The starting design is a nanobody that lies across a helix and an adjacent strand of its target, a DUF503 domain-containing protein from Gammaproteobacteria. Every structure and effect described here is a prediction, and none rests on a binding measurement.

Target sequence: MHIAILTLMFSLPGCGSLKEKRQCMGGLHARFGNTPSVAVCESGGRDRHDASEWTFVIVGLSKREVESQCSQIEEKLERTVDARVMNVEREFV

Starting nanobody sequence: EVQLVESGGGVVQPGGSLRLSCAASGFLEDKETVYWYRQAAGIERELIASIYKSGTANYVKSVKGRFTISRDNSENTMYLQMNSLRAEDTGLYYCATLLQVPGTYIERLHWGQGTLVTVSS

Residues are numbered sequentially along each chain, not by an antibody scheme. The binder's CDR1 and CDR2 loops face the acidic helix, forming hydrogen bonds with target Ser71, Glu74, Glu75 and Glu78. CDR3 follows the strand and pairs with the backbone of target Arg90 and Phe92. The framework also takes part: binder Leu47 pairs with the backbone of target Val85, while binder Glu46 and Lys61 form salt bridges with target Arg84 and Asp82, respectively. Each variant is made from, and compared with, the working design, meaning the best one so far.

The first variant has aspartate in place of Asn58 in CDR2, and the predicted effect is strongly negative. The asparagine hydrogen-bonds to the backbone of target Glu75 and rests against Glu78 and Arg79. The variant cannot be placed reliably, plausibly because aspartate removes a hydrogen-bond donor and brings negative charge to an acidic surface.

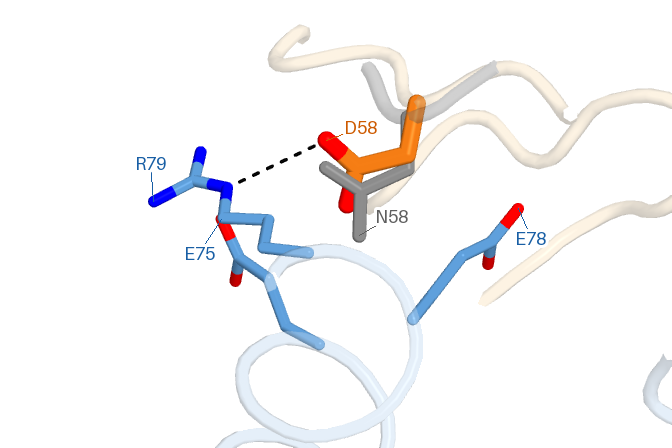
Aspartate in place of binder Asn58, with the old side chain gray, the new one orange, and target Glu75, Glu78 and Arg79 blue. These views use one predicted model apiece and draw its polar contacts as dashes; only those that persist from model to model count as bonds in the text.

Tyrosine in place of Asn58, glutamine in place of Arg108 and isoleucine in place of Leu109 together have a strongly negative predicted effect. In the working design, the two CDR3 residues hold the strand, Arg108 through a salt bridge to target Glu89 and Leu109 by packing against target Asn87 and Val88. No dependable binding arrangement emerges, and the loss cannot be assigned to one replacement.

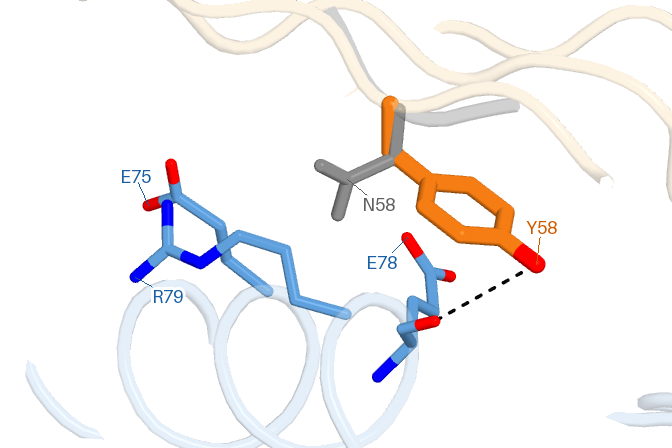
Tyrosine in place of binder Asn58, beside target Glu75, Glu78 and Arg79.

With phenylalanine in place of Leu98 in CDR3, the predicted effect is negative. Both side chains lie against target Val88 and Arg90. Some contacts appear elsewhere, but binder Tyr35 stops packing against target Glu74, and binder Leu109 loses target Asn87 and Val88. The larger ring may be unsettling its neighbours.

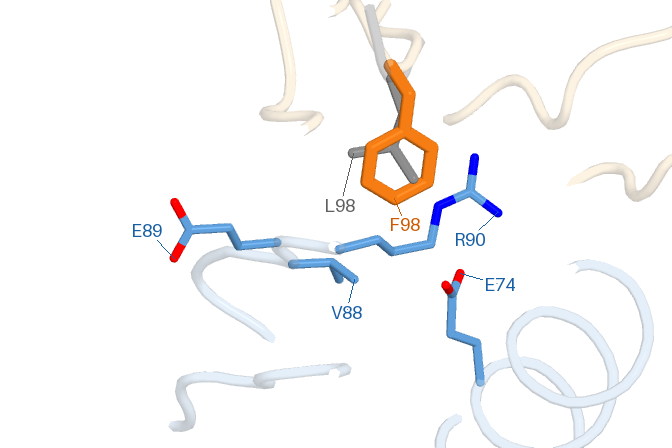
Phenylalanine in place of binder Leu98, with target Glu74, Val88, Glu89 and Arg90.

Lysine in place of Ser50 in CDR2 gives a large negative predicted effect. Serine makes a hydrogen bond to target Glu78, whereas the lysine variant finds no convincing position on the target. A positive charge might seem suited to a glutamate, but the long side chain probably lacks room here.

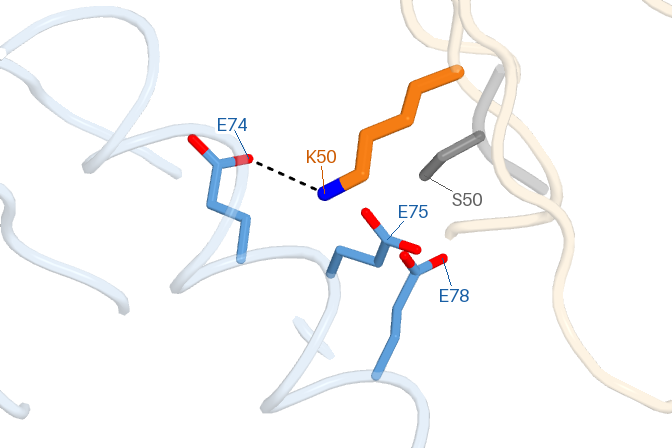
Lysine in place of binder Ser50, near target Glu74, Glu75 and Glu78.

For tyrosine in place of Arg108, the predicted effect is strongly negative. Arginine both lies along target Glu89 and pairs with its charge, and a neutral ring cannot reproduce that salt bridge. This is a likely cause, although the variant's placement is too uncertain to show new contacts.

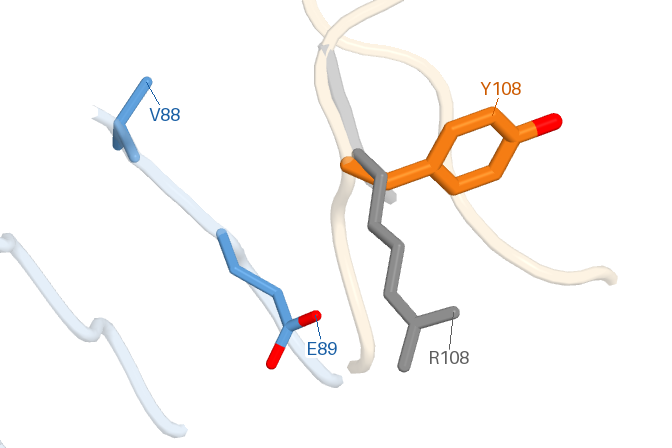
Tyrosine in place of binder Arg108, overlaid on the working design's pose, with target Val88 and Glu89.

Valine in place of Thr33 in CDR1 has a positive predicted effect. Threonine only grazes target Ser71, Glu74 and Arg90, and the similarly sized valine just brushes the latter two, so the benefit may be indirect. Binder Thr56 now packs against target Glu75, binder Asn58 gains a hydrogen bond to that glutamate, and binder Glu32 trades its hydrogen bond with target Ser71 for packing. Val33 enters the working design.

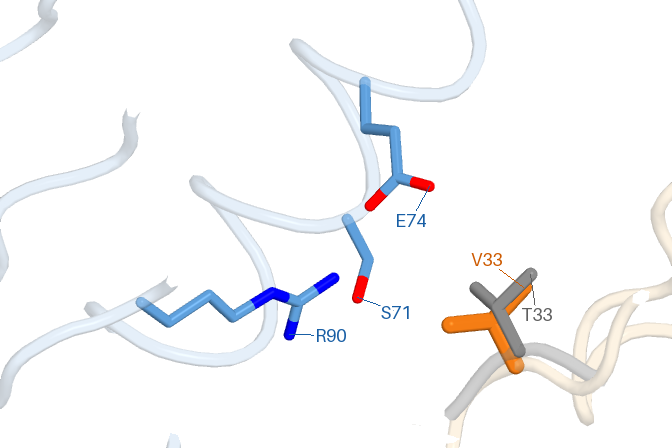
Valine in place of binder Thr33, with target Ser71, Glu74 and Arg90.

The next variant combines asparagine in place of Ser50, lysine in place of Tyr52 and asparagine in place of Thr56, and its predicted effect is strongly negative. Binder Asn50 keeps the hydrogen bond to target Glu78, and binder Lys52 forms a salt bridge with target Glu75. However, the tyrosine's packing and hydrogen bonds along the helix disappear, position 56 loses steady contact, and CDR1 packing diminishes. The new charge pair apparently cannot offset these combined losses.

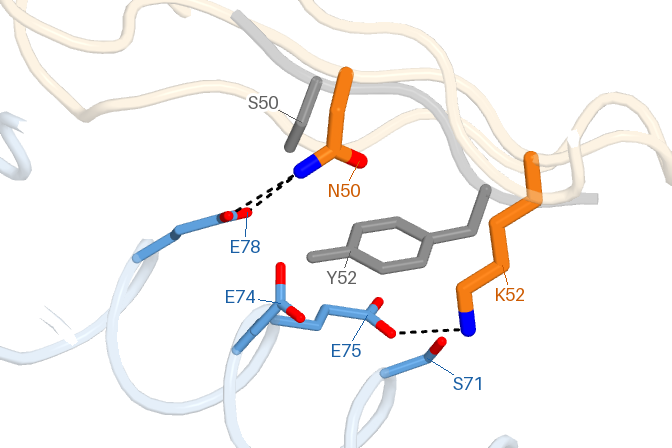
Lysine in place of binder Tyr52 and asparagine in place of Ser50, facing target Ser71, Glu74, Glu75 and Glu78.

With asparagine in place of Tyr105 in CDR3, the predicted effect is positive. The main-chain hydrogen bond to target Phe92 persists, and the ring's packing against that residue gives way to a further hydrogen bond to its backbone. A small amide may fasten this end of the strand pairing better than a ring does. Asn105 is carried forward.

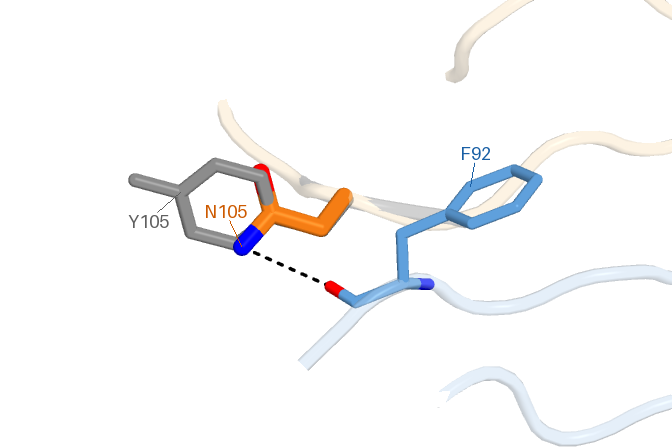
Asparagine in place of binder Tyr105, next to target Phe92.

Glutamine in place of Tyr52 has a negative predicted effect. Tyrosine lies against target Ser71 and Glu75 and hydrogen-bonds to Glu78 and the Glu75 backbone, while glutamine scarcely reaches the helix. Binder Glu32 and Tyr35 also lose packing there. In this setting, the flexible amide seems to find no steady interaction of its own.

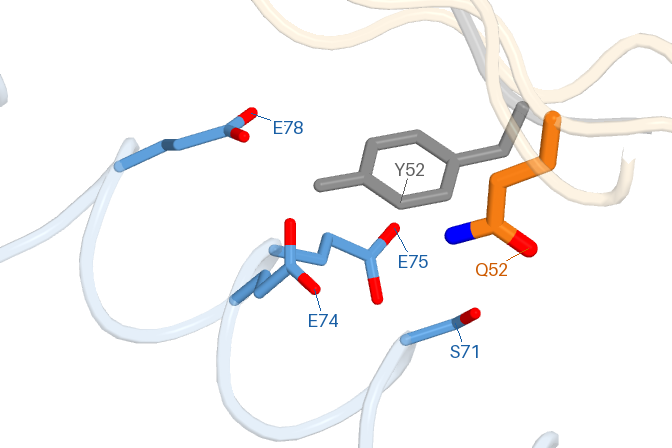
Glutamine in place of binder Tyr52, with target Ser71, Glu74, Glu75 and Glu78.

When tyrosine stands in place of Val33, the predicted effect is strongly negative. Unlike valine, it engages the helix extensively, packing against target Ser71, Glu74 and Glu75 and bonding to the backbone. Yet binder Tyr52 loses its hold on target Glu75, and binder Glu46 its packing against target Met86. The ring appears to win its contacts by displacing existing ones.

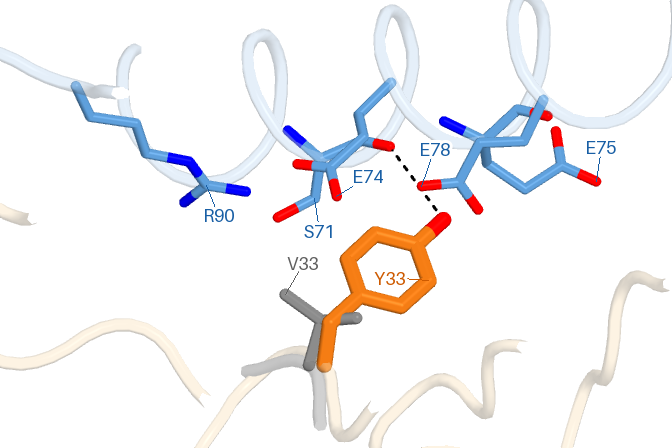
Tyrosine in place of binder Val33, among target Ser71, Glu74, Glu75, Glu78 and Arg90.

Valine in place of Ile106 in CDR3 is about neutral in its predicted effect. The shorter side chain still rests against target Glu91 but no longer against Glu89, suggesting that the latter contact adds little from this position. The working design keeps isoleucine.

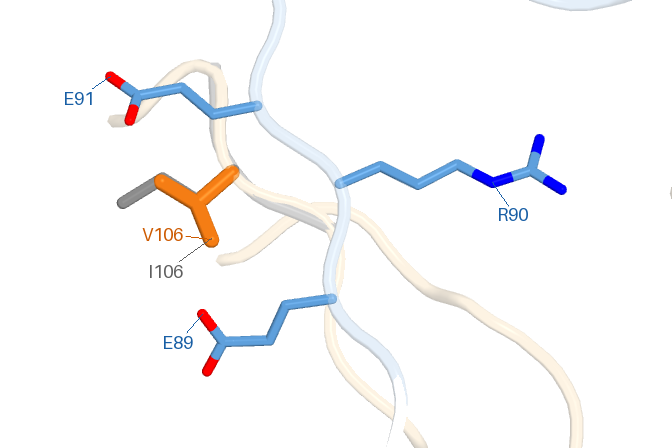
Valine in place of binder Ile106, alongside target Glu89, Arg90 and Glu91.

For glutamate in place of Tyr35, asparagine in place of Tyr52 and phenylalanine in place of Leu98, the joint predicted effect is strongly negative. All three original residues touch the target, and the variant yields no trustworthy complex. Binder Tyr35 packs against and hydrogen-bonds to target Glu74, so a glutamate there could be repelled. Phenylalanine at 98 is already unfavorable alone, however, and the contributions cannot be separated.

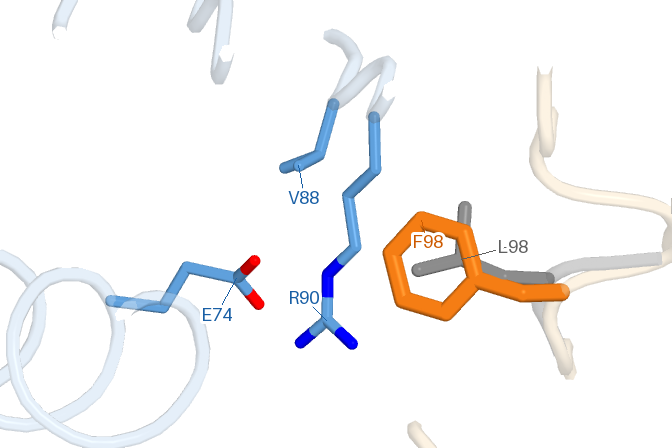
Phenylalanine in place of binder Leu98, near target Glu74, Val88 and Arg90.

Histidine in place of Tyr52 produces a negative predicted effect. The smaller ring keeps the packing against target Glu75 and the hydrogen bond to Glu78, but loses target Ser71 and the bond to the helix backbone. Binder Thr56 gains a hydrogen bond to target Glu75 as binder Asn58 loses contacts with it, so rearrangement of the neighbours may contribute.

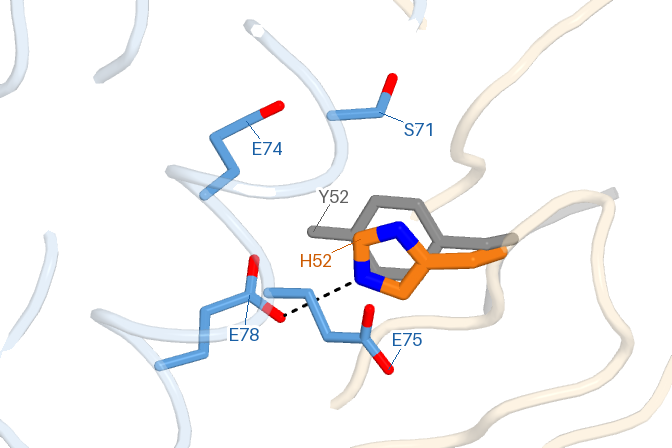
Histidine in place of binder Tyr52, beside target Ser71, Glu74, Glu75 and Glu78.

Aspartate in place of Glu32, leucine in place of Val34 and tyrosine in place of Glu107 together have a positive predicted effect. In CDR1, Asp32 gives up packing against target Ser71 and forms a salt bridge with target Arg90, despite lying near the like charge of target Glu67. Binder position 34 makes no lasting contact before or after. In CDR3, Tyr107 preserves the backbone pairing with target Arg90 and the contact with Phe92, and adds packing against Arg90. Engaging this arginine from both loops is a plausible source of the gain, though no replacement is tested alone. All three join the working design.

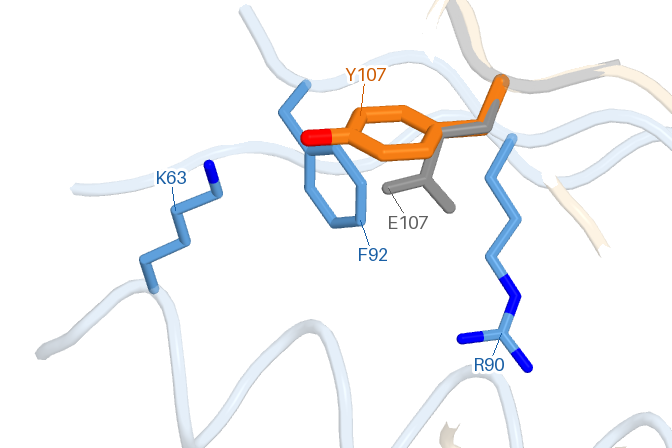
Tyrosine in place of binder Glu107, with target Lys63, Arg90 and Phe92.

With threonine in place of Ser50, aspartate in place of Leu98 and glycine in place of Arg108, the predicted effect is strongly negative. The binder has no well-defined placement. Putting a charge where leucine covers target Val88 and removing the salt bridge to target Glu89 could each be costly, while the threonine's influence near target Glu78 is unresolved.

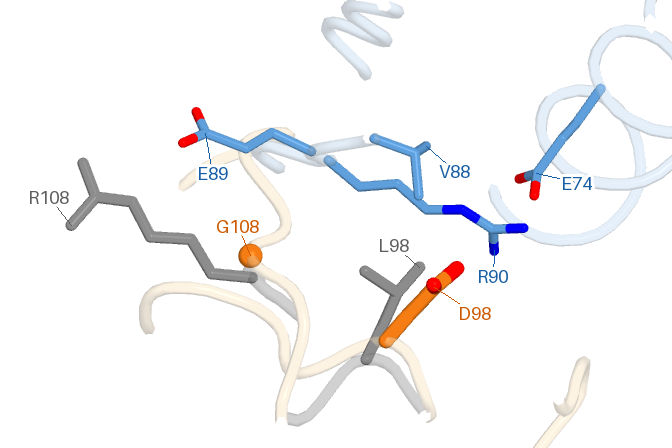
Aspartate in place of binder Leu98 and glycine in place of Arg108, overlaid on the working design's pose, with target Glu74, Val88, Glu89 and Arg90.

Serine in place of Leu109 has a negative predicted effect. Leucine's packing against target Asn87 and Val88 is exchanged for hydrogen bonds to Asn87 and the Val88 backbone, and binder Tyr35 and Tyr52 lose some helix contacts. Nonpolar bulk seems to seat the binder here better than added polar bonds do.

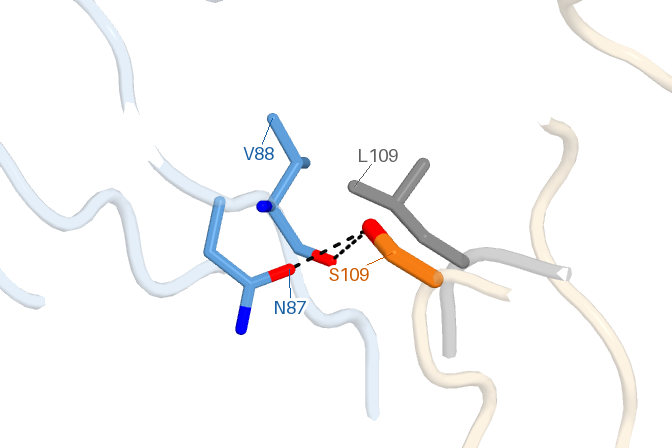
Serine in place of binder Leu109, next to target Asn87 and Val88.

Another variant carries tryptophan in place of Asp32, arginine in place of Tyr52 and tyrosine in place of Asn58, and the predicted effect is negative. Binder Arg52 hydrogen-bonds to target Ser71, rests against Glu75 and forms a salt bridge with Glu78. Meanwhile, binder Trp32 forfeits the bridge to target Arg90 and finds no steady partner, and binder Tyr58 retains only packing against target Glu78. These losses may outweigh whatever the arginine offers.

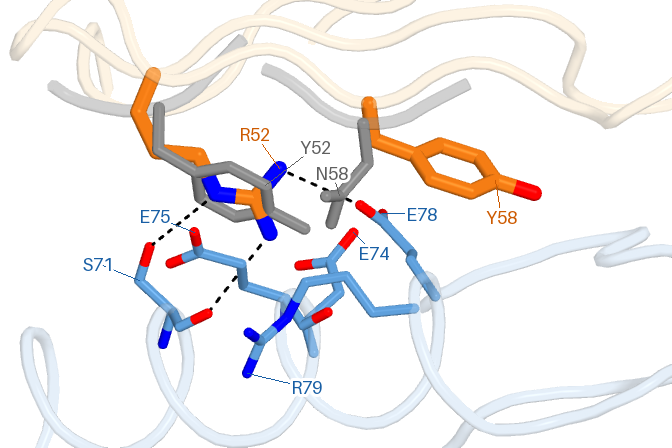
Arginine in place of binder Tyr52 and tyrosine in place of Asn58, facing target Ser71, Glu74, Glu75, Glu78 and Arg79.

For asparagine in place of Tyr52 alone, the predicted effect is about neutral. The ring's broad contact with the helix shrinks to a hydrogen bond with target Glu75, and some neighbouring contacts vanish. New hydrogen bonds, from the backbone of binder Ser50 to target Glu78 and from binder Asn58 to target Arg79, may compensate. The contacts do not clearly explain why asparagine is tolerated when glutamine and histidine, tested in an earlier working design, are not. Tyr52 stays.

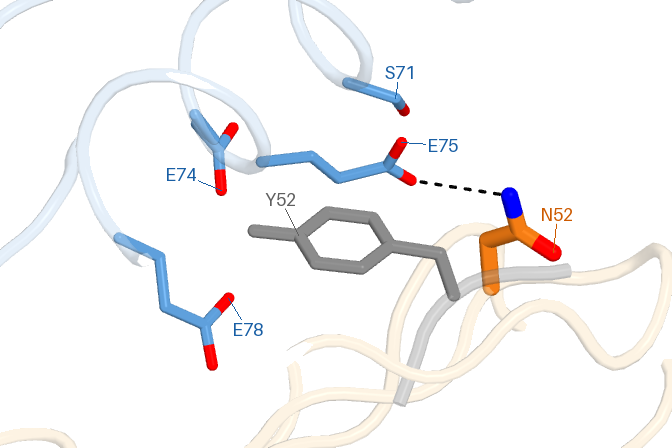
Asparagine in place of binder Tyr52, with target Ser71, Glu74, Glu75 and Glu78.

The best design overall therefore differs from the start by Asp32, Val33, Leu34, Asn105 and Tyr107. Their combined predicted effect is strongly positive, and the interface is modelled with confidence.

Final nanobody sequence: EVQLVESGGGVVQPGGSLRLSCAASGFLEDKDVLYWYRQAAGIERELIASIYKSGTANYVKSVKGRFTISRDNSENTMYLQMNSLRAEDTGLYYCATLLQVPGTNIYRLHWGQGTLVTVSS

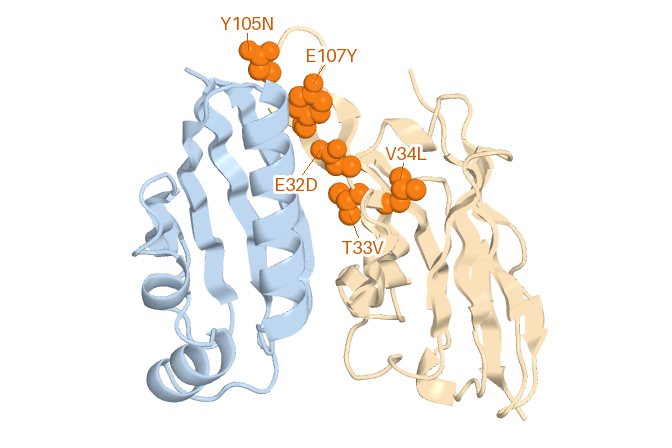
The whole final complex, with the target pale blue, the binder pale orange and the side chains that differ from the start as orange spheres.

Against this target, the predictions favor a binder that pairs with the strand's backbone and covers its side chains. Binder positions 47, 105 and 107 supply the pairing, with asparagine preferred to tyrosine at 105. Leucines at binder positions 98 and 109 cover target Val88, and binder Arg108 matches target Glu89. Binder Asp32 and Tyr107 converge on target Arg90 and are favored as a set with Leu34. The framework salt bridges persist in the final design, although no variant tests them.

Along the acidic helix, the predictions favor neutral hydrogen-bond donors that fit the available space: binder Tyr35, Ser50 and Asn58, with tyrosine or asparagine at 52 and a compact valine nearby at 33. They disfavor an acid at 58, lysine at 50, glutamine or histidine at 52, aromatic bulk at 33 or 98, serine at 109 and loss of the arginine at 108. No variant that adds positive charge opposite the helix improves the design, so charge complementarity is an insufficient guide, and each new contact has to be weighed against those it displaces.